User: This nanobody covers a patch of strands, loops and a short stretch of helix on bacterial holo-[acyl-carrier-protein] synthase.

Target: MVLGVGIDIIEVSRIKQSIENYGERFLNRIYTPDEIEYSNAFKDKKYLHFAARFAAKEAFSKAIGTGLTDGFHFKEISISNKSNGEPHIILSGNTLERYAGEIFHISLSHINDVAVATVIREKI

Starting binder: DVQLVESGGGLVQAGGSLRLSCAASGFTFSSYNMYWGRQAPGKGREWVSGINKDGSNTAYAKSVKGRFTISRDNAKNTLYLQMNNLKPEDTALYYCARIEQGRRPKVYWGQGTQVTVSS

How should I read the trials?

Model: All structures and outcomes here are computed predictions, with nothing measured experimentally. Each trial is compared with the template, the best design so far. Changed residues are the binder's, and those they touch are the target's. Numbering is sequential along each chain, not antibody-specific.

User: What about aspartate in place of both Lys53 and Glu100, and isoleucine in place of Val107?

Model: Lys53 and Glu100 form salt bridges with target Asp34 and Lys82, respectively; Val107 grazes Ile103. The trial is expected to hurt. No reliable pose emerges, perhaps because one bridging charge reverses and the other loses reach.

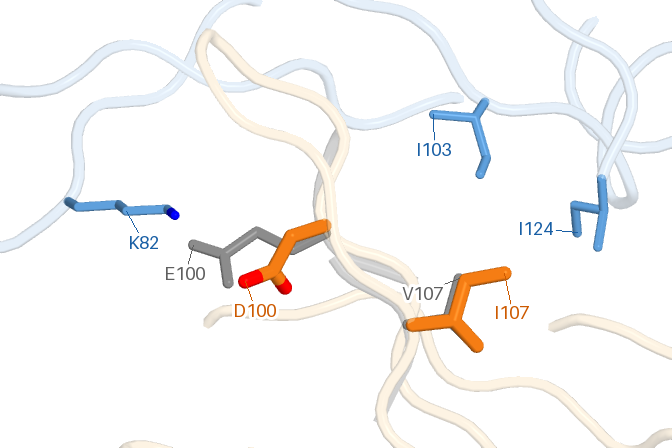
Isoleucine in place of Val107 and aspartate in place of Glu100 (old gray, new orange), with target Lys82 and Ile103 (blue). Throughout, dashed lines are the polar contacts of just the one model drawn; some don't hold up in repeat predictions, and the text doesn't count them.

User: Tryptophan in place of Tyr35, tyrosine in place of Thr58, and threonine in place of Pro105?

Model: Tyr35 meets target Ala100, Pro105 meets Ile103 and His105, and Thr58 lacks a steady partner. This is predicted to boost binding greatly and becomes the template. In a shifted pose, Trp35 covers Gly101, Ile103 and Ile124, while Thr105 hydrogen-bonds with Phe104 and His105. Broader packing and added bonds may share the credit.

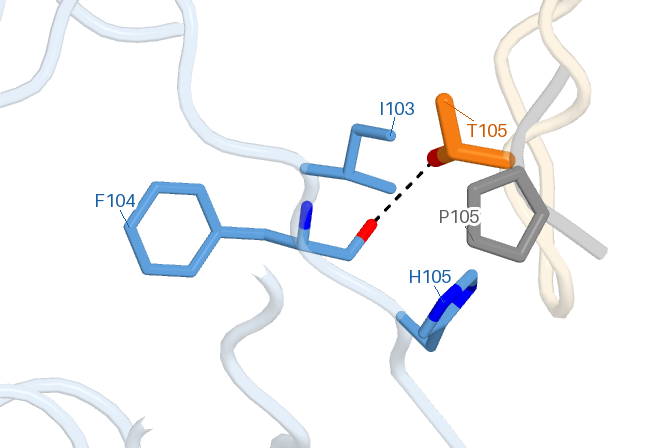
Threonine in place of Pro105, with target Ile103, Phe104 and His105.

User: Tryptophan in place of Gln101, asparagine in place of Gly102, and histidine in place of Arg103?

Model: Gln101 bonds to target Lys82 and Ile89, Arg103 to Glu86, Pro87 and Ile106; Gly102 skims these strands. Predicted binding diminishes sharply. The pose is uncertain, possibly because added bulk crowds this CDR3 loop.

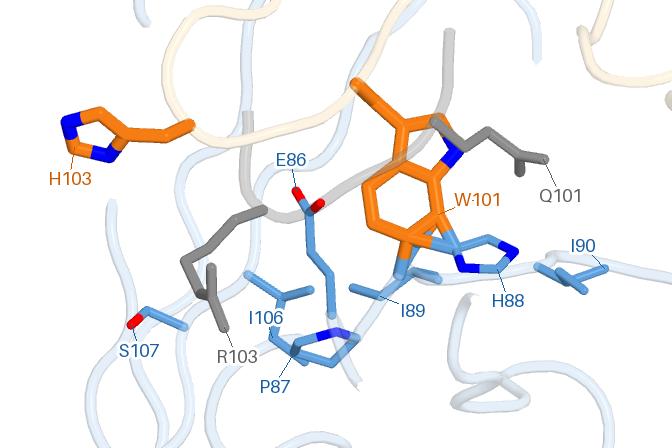
Tryptophan in place of Gln101 and histidine in place of Arg103, with target Glu86 and Ile89.

User: Arginine in place of Ser31 and glycine in place of Asn52?

Model: Neither original makes steady contact. The pair is expected to help and is carried forward. Arg31 and Gly52 only brush target Ile90 and Leu96, so the gain may come from a shifted pose that restores contacts by binder Asn33, Lys53 and Asn57.

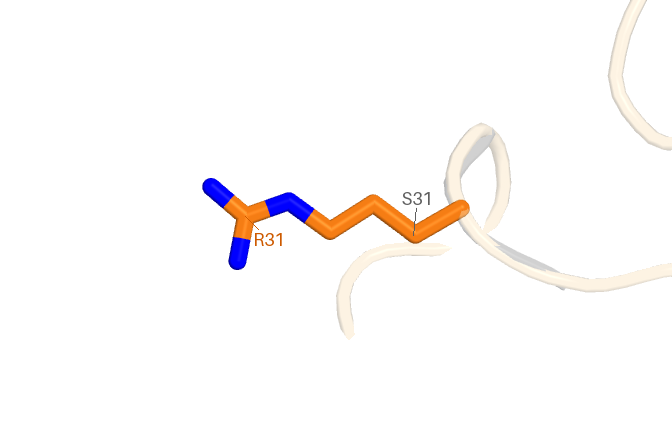
Arginine in place of Ser31, with no target residue close enough to draw.

User: Glycine in place of Asn33, tyrosine in place of Trp35, and asparagine in place of Gln101?

Model: Asn33 bonds to target Leu91, Trp35 covers Ile103 and Ile124, and Gln101 bonds to Ile89, Glu102 and Phe104. This is predicted to be very harmful. Placement becomes unreliable; the smaller residues may fall short of their partners.

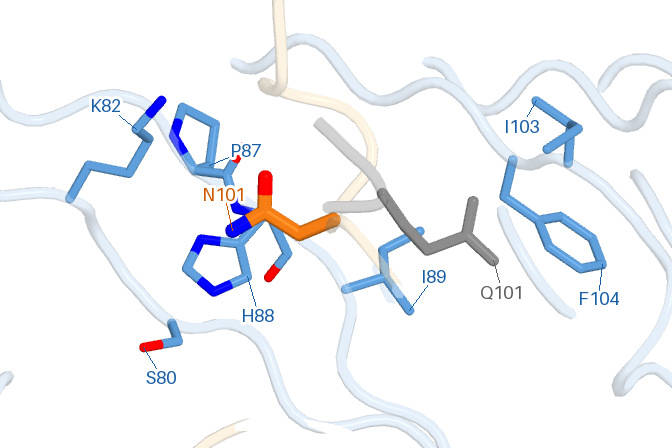
Asparagine in place of Gln101, with target Ile89 and Phe104.

User: Histidine in place of both Lys53 and Gln101?

Model: Lys53 pairs with target Asp34; Gln101 lies against Ile89 and Phe104. The changes are predicted to be harmless but no better, so the template stays. His53 loses the bridge, while His101 keeps both neighbors and adds Ile103, possibly compensating.

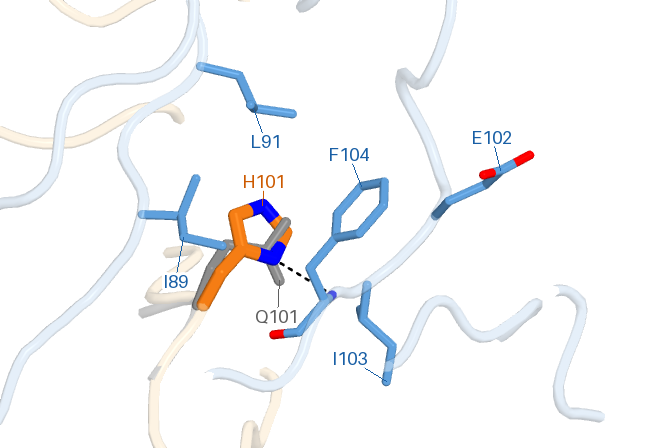
Histidine in place of Gln101, with target Ile89, Ile103 and Phe104.

User: Valine in place of Ile51, aspartate in place of Asn57, and tyrosine in place of Arg104?

Model: Asn57 bonds to target Gly93 and Glu97; Ile51 grazes Leu96, and Arg104 grazes Glu86 and His105. This is expected to hurt badly. Asp57 merely brushes Leu96, perhaps repelled by Glu97, and the other two gain no contacts.

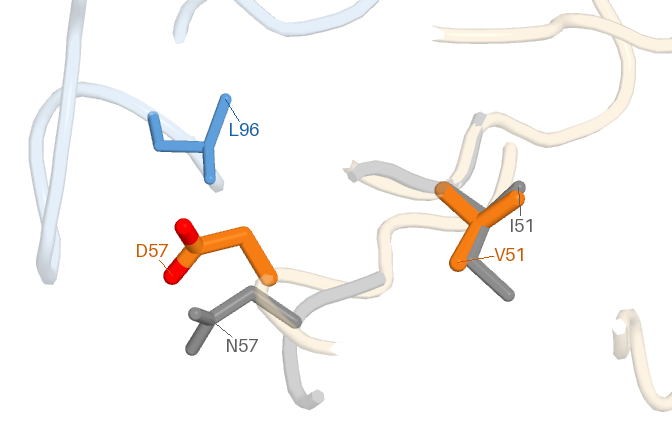
Aspartate in place of Asn57 and valine in place of Ile51, with target Leu96.

User: Tyrosine in place of Trp35, aspartate in place of Gly52, and alanine in place of Gln101?

Model: Trp35 rests on target Ile103, Gly52 skims Leu96, and Gln101 holds Ile89 and Phe104. Binding is predicted to diminish steeply. No dependable pose results, plausibly from lost packing.

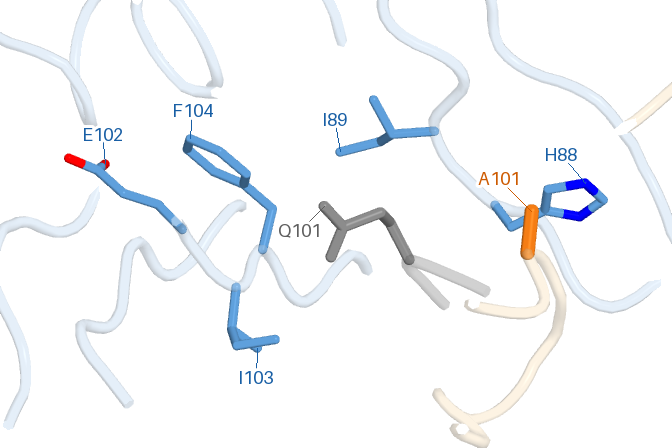
Alanine in place of Gln101, with target Ile89 and Phe104.

User: Aspartate in place of Glu100, asparagine in place of Gln101, and proline in place of Thr105?

Model: Glu100 pairs with target Lys82; the others bond to Phe104's backbone. The trial is predicted to be severely harmful. The binder shifts and all three lose steady contact, probably because shorter side chains cannot reach and proline cannot donate hydrogen bonds.

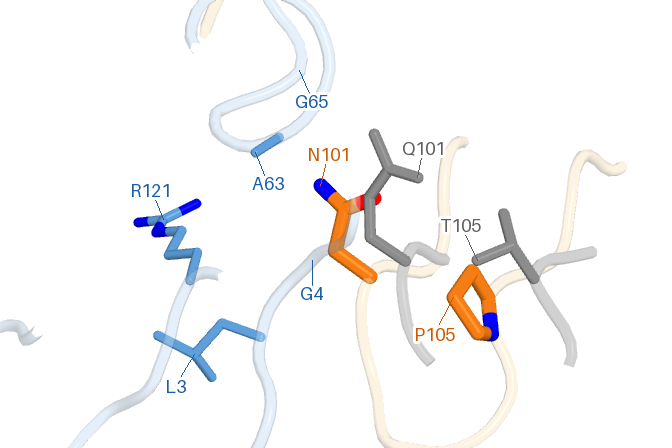
Asparagine in place of Gln101 and proline in place of Thr105, with target Leu3, Ala63 and Arg121.

User: Isoleucine in place of Asn33, tyrosine in place of Trp35, and threonine in place of Tyr58?

Model: Asn33 bonds to target Leu91, Trp35 covers Ile103, and Tyr58 grazes Leu96 and Glu97. These are expected to hurt greatly. The pose is unresolved; losing a polar group and a broad ring may explain it.

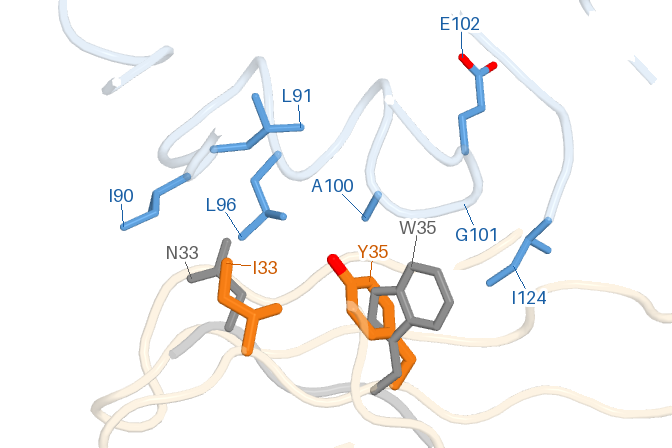
Tyrosine in place of Trp35 and isoleucine in place of Asn33, with target Leu91 and Ala100.

User: Glutamine in place of Asn33 and histidine in place of Lys53?

Model: The originals engage target Leu91 and Asp34. This pair is predicted to diminish binding. Gln33 only brushes Leu96 and His53 has no steady partner, so the lost bonds apparently go uncompensated.

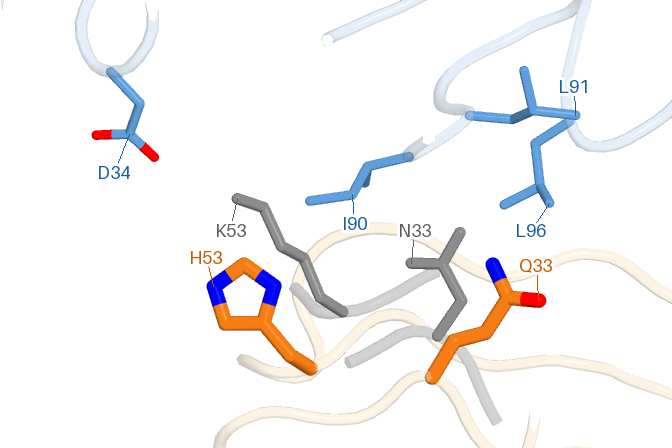
Glutamine in place of Asn33 and histidine in place of Lys53, with target Asp34 and Leu91.

User: Those same two changes, plus histidine in place of Gln101?

Model: Besides those contacts, Gln101's hold on target Ile89 and Phe104 is involved. The trio is predicted to be helpful and joins the template. Gln33 now meets Leu96 and bonds to Ala100's backbone, His53 grazes Ile90, and His101 adds Ile103. Neither pair tried earlier helps, suggesting that Gln33 and His101 cooperate.

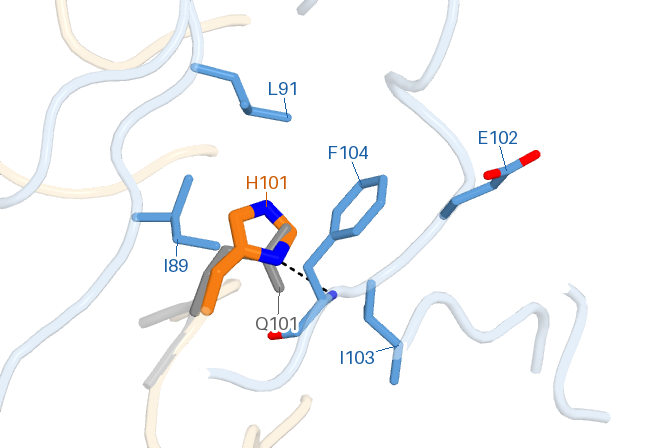
Histidine in place of Gln101, with target Ile89, Ile103 and Phe104.

User: Tyrosine in place of Trp35 and threonine in place of Tyr58?

Model: Trp35 bonds to target Ala100 and covers Gly101, Ile103 and Ile124; Tyr58 skims the helix. Reverting both is expected to hurt severely. Tyr35 reaches only Ala100, and Thr58 nothing steadily. Lost tryptophan packing is the likelier cause, though it is not isolated.

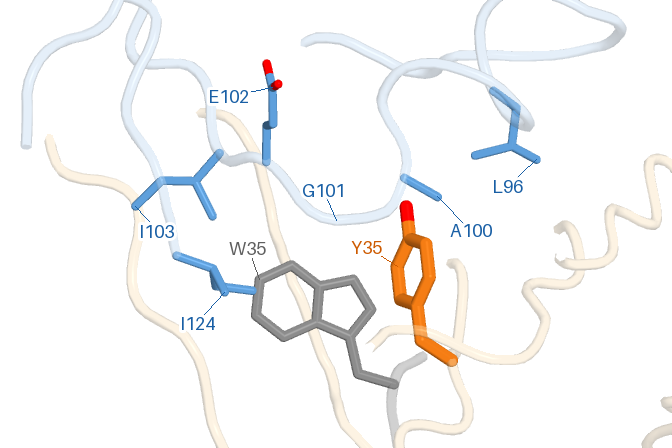
Tyrosine in place of Trp35, with target Ala100, Ile103 and Ile124.

User: Phenylalanine in place of His53, asparagine in place of Tyr58, and glutamate in place of His101?

Model: His53 grazes target Ile90 and Tyr58 the helix; His101 nestles against Ile89, Ile103 and Phe104. The set is predicted to be harmful. Phe53 and Asn58 gain nothing, and Glu101 moves to Lys82 and His88, perhaps because charge suits the hydrophobic site poorly.

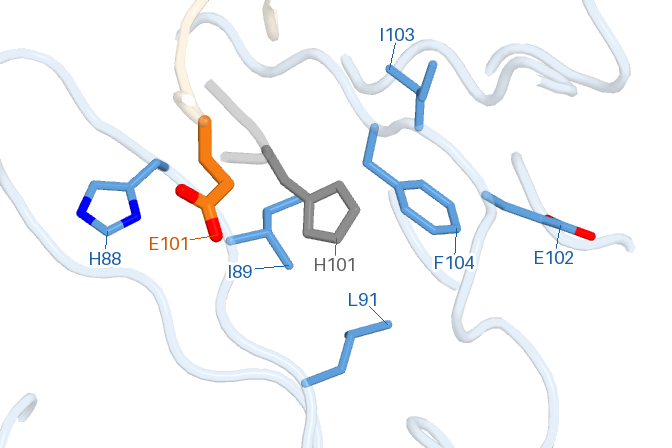
Glutamate in place of His101, with target His88, Ile89 and Phe104.

User: Leucine in place of Tyr58, glutamate in place of Gly102, and asparagine in place of Arg103?

Model: Tyr58 brushes the target's helix, Gly102 pairs backbones with Ile106, and Arg103 leans on Glu86. Predicted binding diminishes greatly, with no trustworthy pose. Glutamate may crowd the backbone pairing, and a positive charge beside Glu86 disappears.

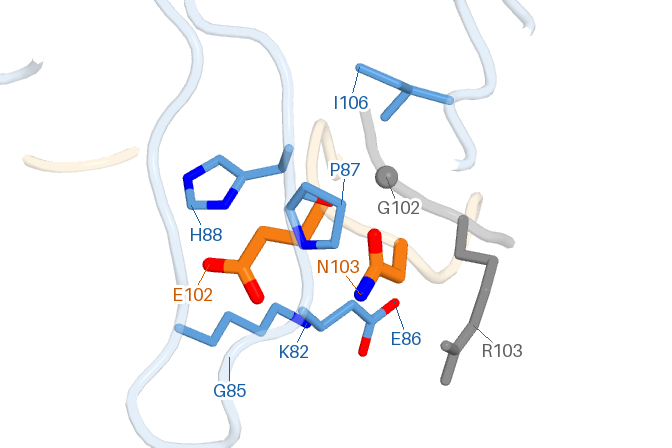
Glutamate in place of Gly102 and asparagine in place of Arg103, with target Glu86 and Ile106.

User: Tyrosine in place of Trp35, phenylalanine in place of Gly52, and aspartate in place of Asn57?

Model: Trp35 covers target Ile103, Gly52 skims Leu96, and Asn57 bonds to Gly93 and Glu97. This is expected to hurt badly. Placement is uncertain; lost packing, crowding and charge repulsion could all contribute.

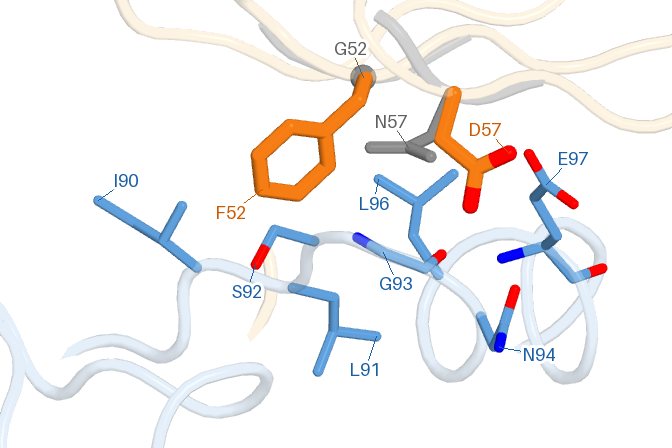
Aspartate in place of Asn57 and phenylalanine in place of Gly52, with target Gly93, Leu96 and Glu97.

User: Which design is best overall, and what does this target want?

Model: The template carrying Arg31, Gln33, Trp35, Gly52, His53, Tyr58, His101 and Thr105 has a confidently modelled interface and is predicted to bind far better than the start.

Final binder: DVQLVESGGGLVQAGGSLRLSCAASGFTFSRYQMWWGRQAPGKGREWVSGIGHDGSNYAYAKSVKGRFTISRDNAKNTLYLQMNNLKPEDTALYYCARIEHGRRTKVYWGQGTQVTVSS

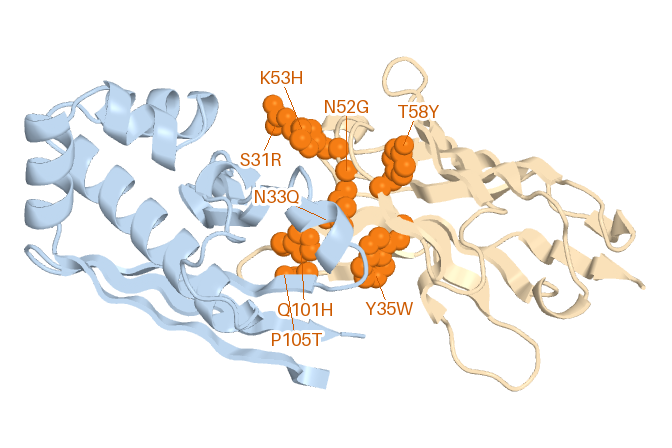
The final complex, target pale blue and binder pale orange, with changed side chains as orange spheres.

The predictions favor hydrophobic packing combined with hydrogen bonds to the target's backbone. Binder Trp35 supplies a broad ring over Ile103 and Ile124, while Trp47 covers Ala100 and Gly101. Neutral amides at binder 33 and 57 suit the helix and neighboring loops, with Gln33 favored alongside His101. In CDR3, acidic Glu100 reaches Lys82, His101's ring lies against Ile89 and Phe104, tiny Gly102 pairs with Ile106, basic Arg103 meets Glu86, and polar Thr105 bonds to Phe104.

Although the changes come in groups, the predictions argue against tyrosine at binder 35, aspartate at 57, shorter side chains at 100 or 101, and bulk at 102.